# Side-chain swaps in a nanobody against a DUF2694 family protein

The target was a DUF2694 family protein from Mycobacteriaceae.

Target sequence: MTEAHRAVHPSGTILWQSGRGGLMEAMQVTEGAFTQFADAEELAEAIQLTADVSFLKAAMQVRAELLSGHTPPSSKMATRDDLAEAERKLRNHGRSN

Starting nanobody, numbered sequentially along the chain: QVQLQESGGGLVQPGGSLRLSCAASGSTFGIVLMGWYRQAPGKQRELVAAITINGSTSYADSVKGRFTISRDNAKNTVYLQMNSLKPEDTAVYYCTAIDLSRRRLYWGQGTQVTVSS

The predicted pose of the binder on its target:
Amino acid sequence: MTEAHRAVHPSGTILWQSGRGGLMEAMQVTEGAFTQFADAEELAEAIQLTADVSFLKAAMQVRAELLSGHTPPSSKMATRDDLAEAERKLRNHGRSN
Amino acid sequence: QVQLQESGGGLVQPGGSLRLSCAASGSTFGIVLMGWYRQAPGKQRELVAAITINGSTSYADSVKGRFTISRDNAKNTVYLQMNSLKPEDTAVYYCTAIDLSRRRLYWGQGTQVTVSS
């Protein structure tokens, strides 16, 4: 069964998948990413933003498990608002180029 | 921090070959992509080849079939085998690495490749 912790850059050229706990399970950077983000700094940012969303999705699964087990999440733990902001940044990155 | 050291550049005749090396040292656990960019005088820097931590490779159209990127994970070293070199391959070749744990892009100092009769 495929985990739900996958993120794809709006360009379609970068994919990141995280497992439970946030460790990278898969990464794909297609040839098109290098033409889409010819500036190396922009390519690095595109990868970082995609990985951030994938990681935060994995964090939301852990948060949900803690709540269902009646263990309150730490106040330092990421929230759904953090995920929403990361998704906004990733979405806007595809449009700023 | 990560340091990148290139080697293997030089002067070569058209049709010749060179092998570039880029060794990464320091705290390299966050590196997810290494690659090569090049810049000829008066031109913009362009991608040559890249390789990800899971082994996926990509090449600029101008070098496909002639250049091969590979990585030795045990040595944190990336290689660029350049065959069938042409005068238009003349440039400074820069190694780069993307480190997600530090949110940093690292560059080497560059190595000159000159293809001339």

Every structure and outcome here came from computational prediction, and no affinity was measured.

## Variant 1: p.Leu33Pro

Leu33, in the binder's CDR1, only grazed the target's Phe34 and Ile47. Proline there was predicted to be severely damaging. No reliable binding mode emerged, possibly because proline restricts the backbone and removes a hydrogen-bond donor. The starting nanobody remained the working design.

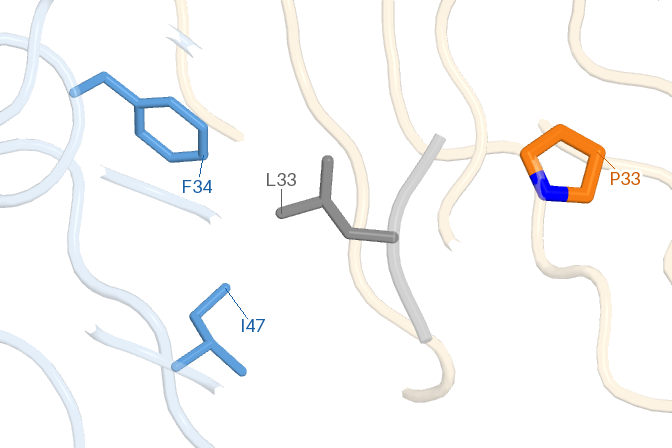
p.Leu33Pro overlaid on the earlier pose near Phe34 and Ile47, with the old side chain gray, the new one orange and target residues blue. The close-ups each come from a single predicted structure, whose polar contacts are dashed; the text counts only contacts that most of the models share.

## Variant 2: p.Thr52Tyr, p.Ile53Val, p.Asp99Gly

In CDR2, Thr52 rested against target Met27 and Val29, and Ile53 against Met24, while Asp99 in CDR3 brushed Gln48. Together, the swaps were predicted to be highly damaging. The model could not place the binder with confidence. Tyrosine may have crowded the target's strand, though its effect could not be separated from the others.

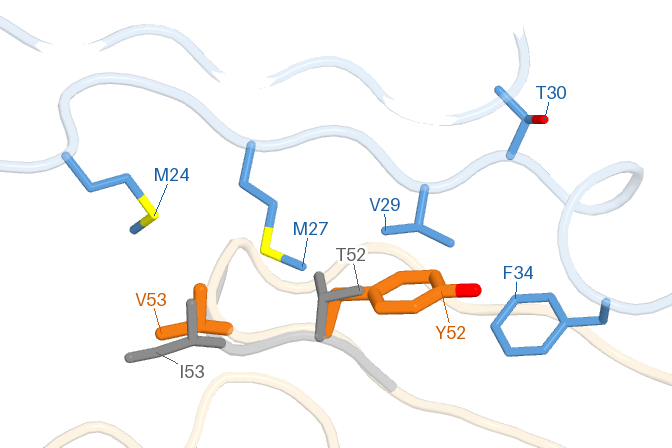
p.Thr52Tyr and p.Ile53Val overlaid on the earlier pose beside target Met24, Met27 and Val29.

## Variant 3: p.Leu105Tyr

Leu105 of CDR3 lay against the target's helical Ala40 and Glu41. Tyrosine alone was predicted to do severe damage, leaving the binder's position uncertain. Its long, rigid ring may not have fitted so close to the helix.

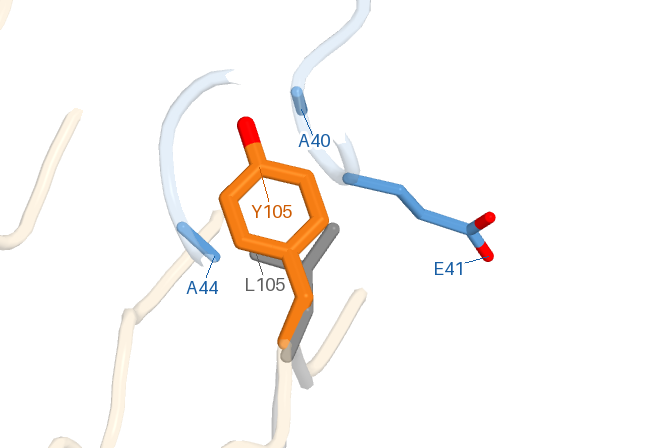
p.Leu105Tyr overlaid on the earlier pose beside target Ala40, Glu41 and Ala44.

## Variant 4: p.Val32Phe, p.Ala50His, p.Arg103Gln

The binder's Val32 contacted target Trp16 and Met27, and its Ala50 met Phe34. Arg103 leaned on target Gln48 and formed a salt bridge with Asp52. The prediction for this trio was strongly damaging, with no dependable complex. Enlarging two small side chains and removing a paired charge could each have contributed.

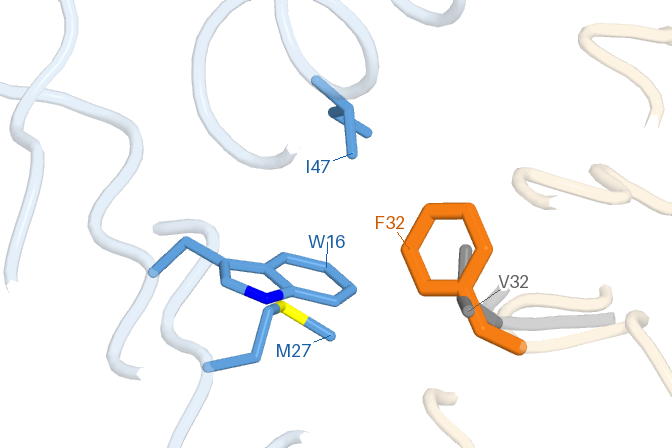
p.Val32Phe with target Trp16, Met27 and Ile47.

## Variant 5: p.Gly30Ser, p.Asn54Asp, p.Ser58Thr

The binder's Gly30 had no consistent partner, Asn54 skimmed target Met27, and Ser58 sat against target Glu31 and Phe34. This set was predicted to be damaging, though less so than the preceding ones. Its placement was unreliable, and the original contacts did not reveal which swap mattered.

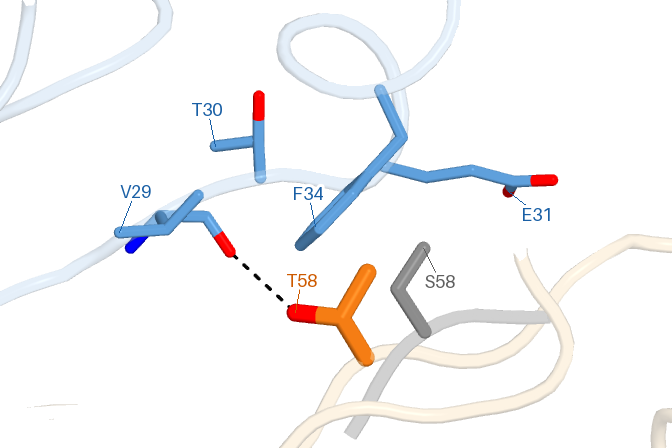
p.Ser58Thr with target Val29, Glu31 and Phe34.

## Variant 6: p.Val32Gln, p.Ser58Arg, p.Tyr59Trp

Binder Val32 touched the target's Trp16 and Met27, Ser58 touched its Glu31 and Phe34, and Tyr59 just reached Glu31. The combination was predicted to be very damaging, and no convincing pose was found. Arginine could in principle pair with Glu31, but the added bulk, or a polar glutamine against nonpolar partners, may have outweighed any attraction.

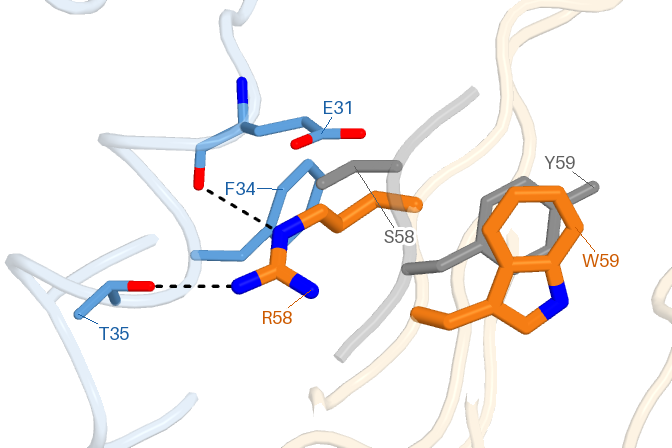
p.Ser58Arg and p.Tyr59Trp with target Glu31, Phe34 and Thr35.

## Variant 7: p.Leu33Ile

This swap exchanged the binder's Leu33, in light contact with target Phe34 and Ile47, for its isomer. It was predicted to be severely damaging, and the docking became uncertain. Such faint contacts did not explain the loss. Isoleucine and proline both add bulk close to the backbone, so leucine may have helped maintain the binder's local shape.

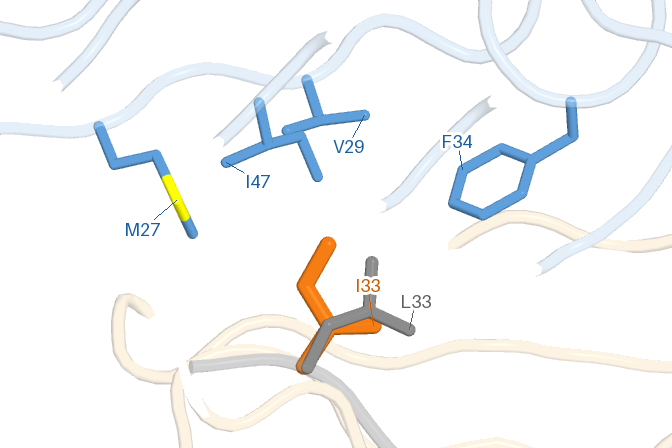
p.Leu33Ile with target Val29, Phe34 and Ile47.

## Variant 8: p.Asn54Thr

Asn54 in CDR2 made only glancing contact with target Met27. Threonine was predicted to be tolerated, with essentially no change. It brushed both Met24 and Met27, suggesting that one small polar residue could replace another at this edge. With no gain, the starting nanobody stayed the working design.

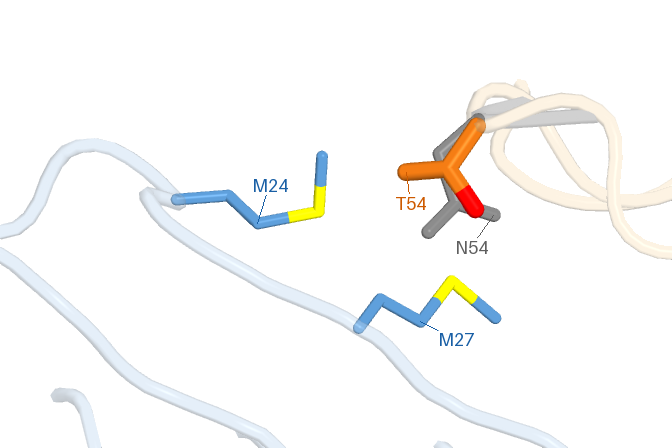
p.Asn54Thr with target Met24 and Met27.

## Variant 9: p.Leu33Tyr, p.Thr52Asn, p.Ser58Asp

The binder's Leu33 lightly met target Phe34 and Ile47, Thr52 covered Met27 and Val29, and Ser58 adjoined Glu31 and Phe34. Heavy damage was predicted, and no trustworthy arrangement remained. Aspartate might have repelled Glu31, asparagine might have suited the nonpolar strand residues poorly, and Leu33 had already proved sensitive.

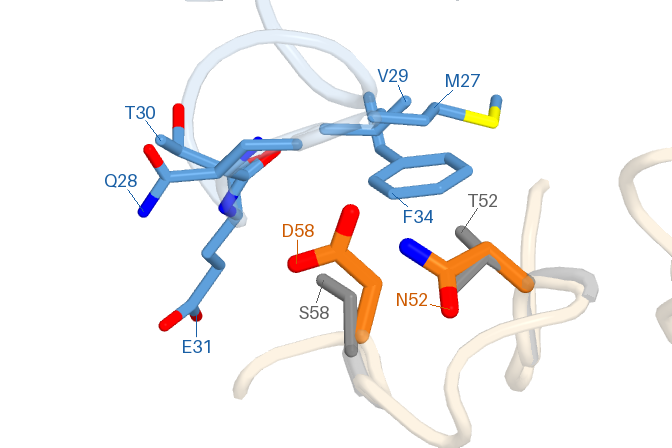
p.Ser58Asp and p.Thr52Asn overlaid on the earlier pose near target Met27, Val29, Glu31 and Phe34.

## Variant 10: p.Ile53Asp, p.Arg103Val, p.Leu105Gln

Binder Ile53 contacted target Met24, Arg103 engaged Gln48 and Asp52, and Leu105 lay on Ala40 and Glu41. These swaps were predicted to be highly damaging, and the model settled on no clear interface. Two hydrophobic side chains became polar while the salt-bridging charge disappeared, so the cost may have been shared.

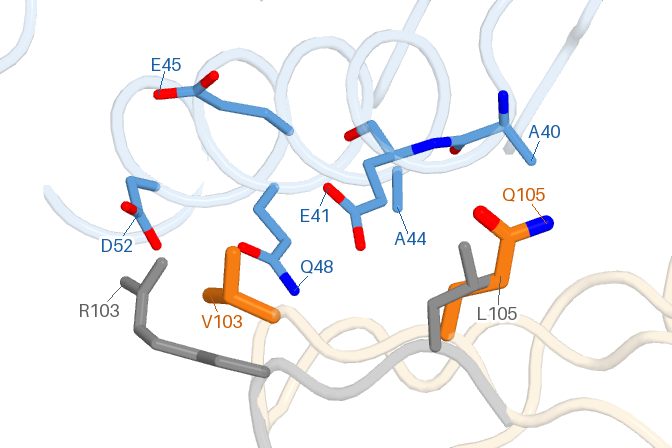
p.Leu105Gln and p.Arg103Val overlaid on the earlier pose near target Ala40, Glu41, Gln48 and Asp52.

## Variant 11: p.Val32Gln, p.Ser58Asn, p.Leu100Met

Leu100 of CDR3 nestled against target Trp16, Ile47 and Gln48. Binder Val32 shared Trp16 and also met Met27, while Ser58 faced Glu31 and Phe34. The variant was predicted to be strongly damaging and could not be docked reliably. Changing both residues around Trp16 may have disturbed that hydrophobic patch, although no swap was isolated.

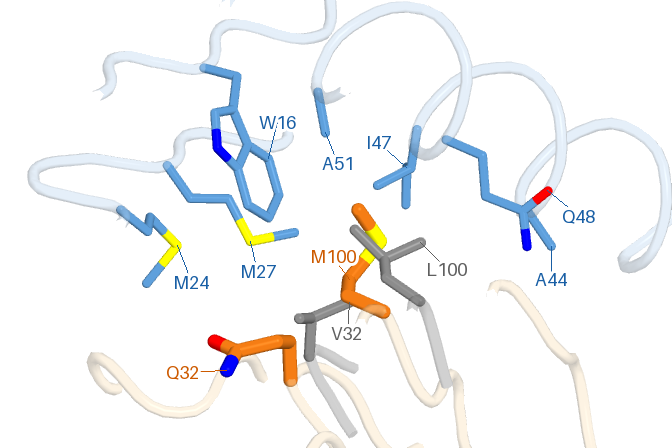
p.Leu100Met and p.Val32Gln overlaid on the earlier pose near target Trp16, Met27, Ile47 and Gln48.

## Variant 12: p.Val32Met, p.Arg103Phe, p.Arg104Lys

The binder's Val32 bore on target Trp16 and Met27, Arg103 met Gln48 and paired with Asp52, and Arg104 grazed Gln48. The predicted effect was severely damaging, with the pose left in doubt. Phenylalanine cannot form a salt bridge, which offered one explanation, and methionine's greater length at position 32 offered another.

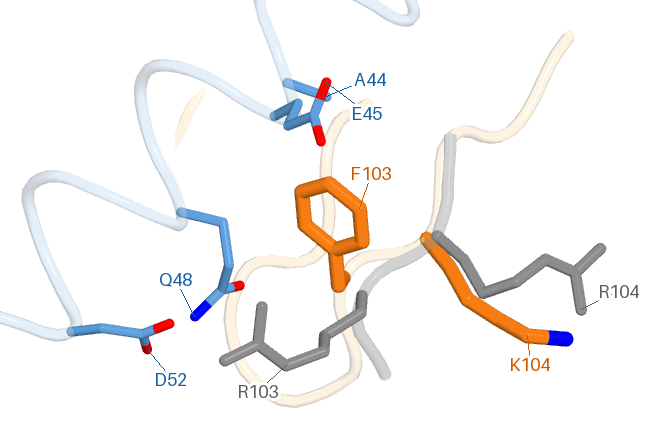
p.Arg103Phe and p.Arg104Lys with target Glu45, Gln48 and Asp52.

## Variant 13: p.Ser58Leu

Ser58 of CDR2 sat against the target's Glu31 and Phe34. On its own, leucine was predicted to be plainly damaging, and it yielded no secure placement. It may have been too large for the space, or a poor replacement for a hydroxyl beside a carboxylate.

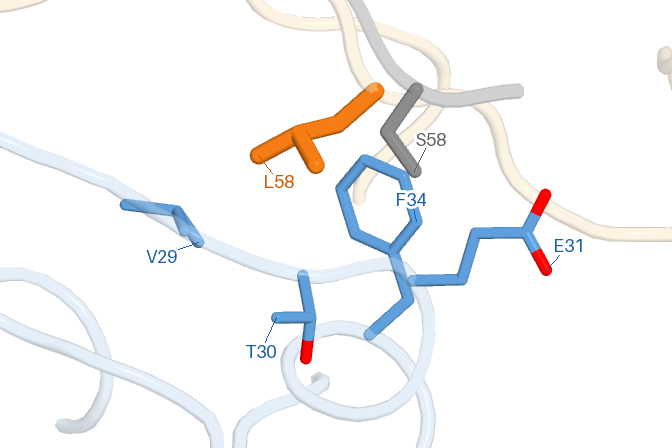
p.Ser58Leu with target Val29, Glu31 and Phe34.

## Variant 14: p.Thr52Val

Thr52 of CDR2 rested on the target's strand residues Met27 and Val29. Valine was predicted to be strongly advantageous, and this variant became the working design.

Val52 kept both partners, although binder Val32 lost contact with Met27. Valine has nearly the shape of threonine, with a methyl in place of the hydroxyl. The gain therefore probably came from removing a polar group from a hydrophobic contact without adding bulk.

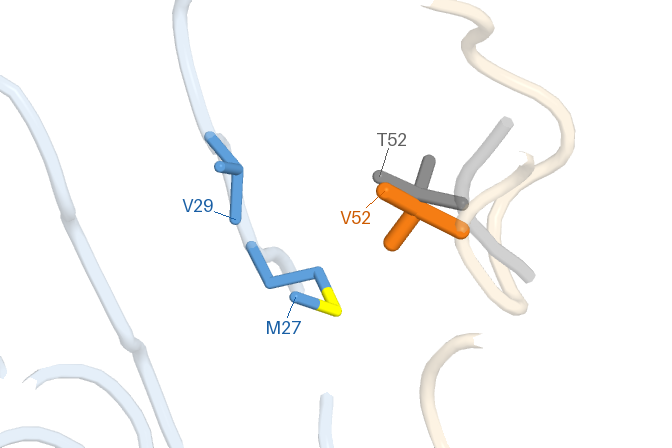
p.Thr52Val with target Met27 and Val29.

## Variant 15: p.Leu105Asn

In the new working design, Leu105 touched target Ala44 as well as Ala40 and Glu41. Asparagine was predicted to be very damaging, and confidence in the complex was lost. Its amide is close to leucine's side chain in size but polar, which suggested that the two alanines needed a nonpolar partner.

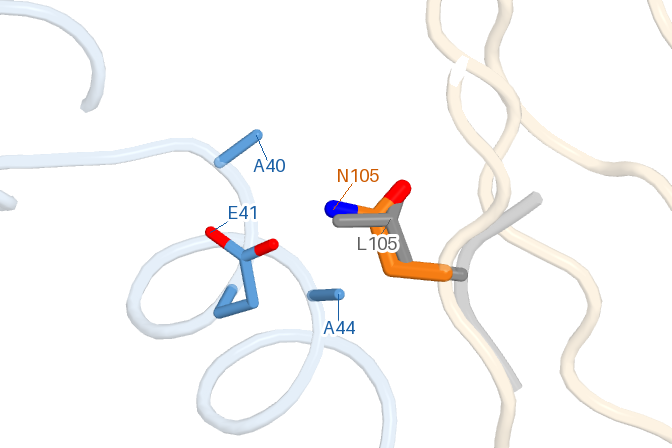
p.Leu105Asn with target Ala40, Glu41 and Ala44.

## Variant 16: p.Ile98Phe, p.Leu100Tyr, p.Leu105Tyr

Within CDR3, Ile98 met target Ala44, Leu100 met Trp16, Ile47 and Gln48, and Leu105 met Ala40, Glu41 and Ala44. Three aromatic replacements were predicted to be severely damaging, with no credible pose. The rings probably crowded the helix, and Tyr105 alone had already been costly in the starting nanobody.

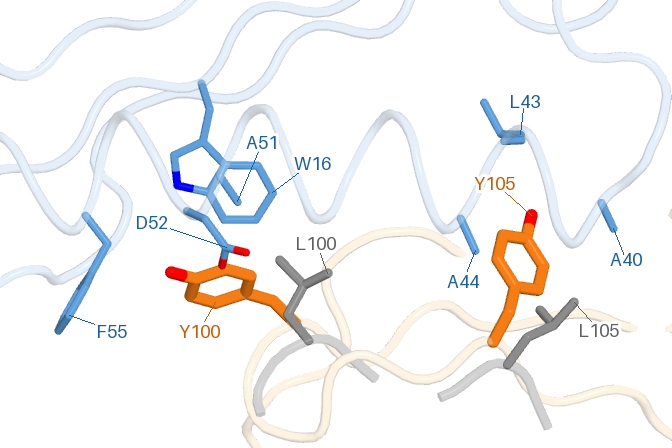
p.Leu100Tyr and p.Leu105Tyr with target Trp16, Ala40, Ala44 and Ala51.

## Variant 17: p.Ser58Thr, p.Leu100Ile, p.Leu105Val

Binder Ser58 now contacted only target Phe34. Leu100 still lay against Trp16, Ile47 and Gln48, and Leu105 against Ala40, Glu41 and Ala44. The set was predicted to be clearly advantageous and joined Val52 in the working design.

Thr58 reached both Glu31 and Phe34, Ile100 kept all of leucine's partners, and Val105 retained Ala40 and Glu41. Elsewhere, binder Ile98 gained target Leu43 and Val32 regained Met27, although Asp61 came near the like-charged Glu31. These compact, beta-branched residues may have let the surfaces settle together more closely. No single swap could be credited, and Thr58 had also appeared in the damaging variant 5, in different company.

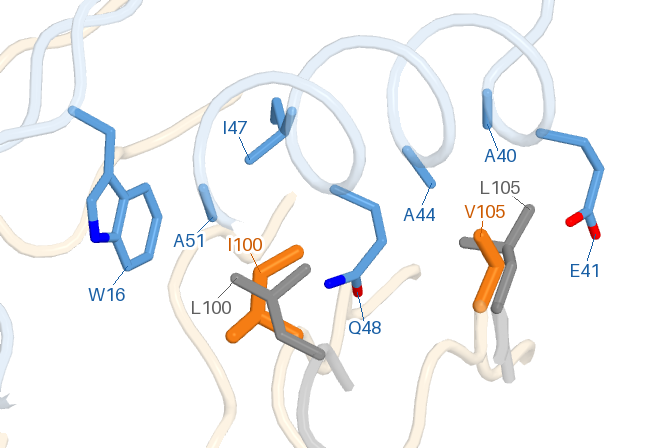
p.Leu100Ile and p.Leu105Val with target Trp16, Ala40, Glu41, Ile47 and Gln48.

## Variant 18: p.Leu33Ile, p.Asn54Lys, p.Asp99Tyr

By now, binder Leu33 sat firmly against target Phe34, and Asn54 hydrogen-bonded to the backbone of target Met27. Asp99 had no consistent partner. This combination was predicted to be highly damaging and was not kept.

Ile33 touched target Val29 as well as Phe34, but neither Lys54 nor Tyr99 made lasting contact. The backbone hydrogen bond vanished, binder Ile53 lost Met27, and Arg103 lost both Gln48 and its salt bridge with Asp52. These losses probably outweighed the added contact, and Ile33 had been damaging by itself earlier.

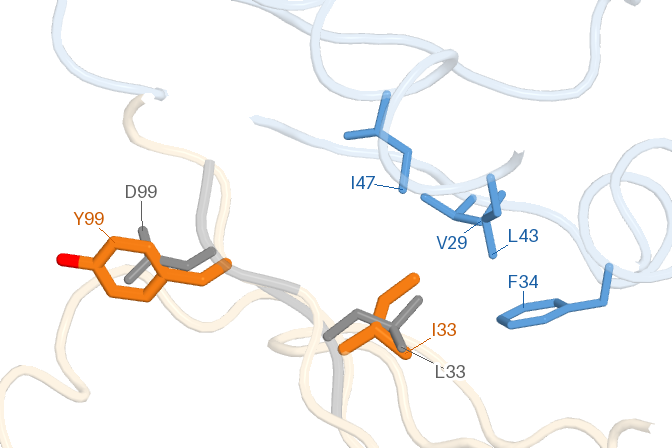
p.Leu33Ile and p.Asp99Tyr with target Val29, Phe34, Leu43 and Ile47.

## What the predictions favor for this target

The best design was variant 17, carrying p.Thr52Val, p.Ser58Thr, p.Leu100Ile and p.Leu105Val. Its interface was modelled with confidence, and its predicted advantage over the start was large.

Final sequence: QVQLQESGGGLVQPGGSLRLSCAASGSTFGIVLMGWYRQAPGKQRELVAAIVINGSTTYADSVKGRFTISRDNAKNTVYLQMNSLKPEDTAVYYCTAIDISRRRVYWGQGTQVTVSS

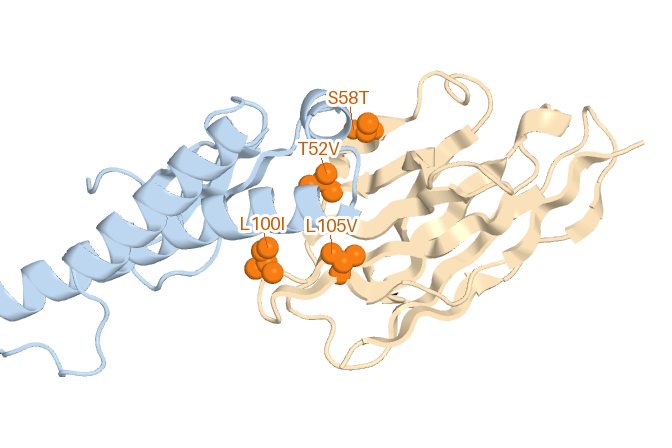
The final complex, with the target pale blue, the binder pale orange and the side chains that differ from the start as orange spheres.

The predictions favored compact hydrophobic side chains at the heart of the interface. The clearest case was binder Val52 against target Met27 and Val29. Binder Val32 and Ile100 flanked the target's Trp16, Ile53 covered its two methionines at 24 and 27, and Ile98 and Val105 lined the helix from Ala40 to Ala44. Target Phe34 was surrounded by binder Leu33, Leu47, Ala50 and Thr58, with small residues preferred at position 58.

Polar contacts completed the modelled site. Binder Arg103 paired with target Asp52, and Lys64 with Glu31, while Asn54 hydrogen-bonded to the Met27 backbone and Trp107 to Glu41. The framework residues among these contacts were never varied, and Val32, Ala50, Ile53, Ile98 and Arg103 changed only in groups, so the case for keeping them was less direct.

The predictions argued against proline or isoleucine at binder position 33, leucine at 58, and tyrosine or asparagine at 105. More tentatively, they disfavored losing Arg103's charge or adding bulky or polar groups to the hydrophobic contacts. This target appeared to want close matches in size and polarity, reached through small changes.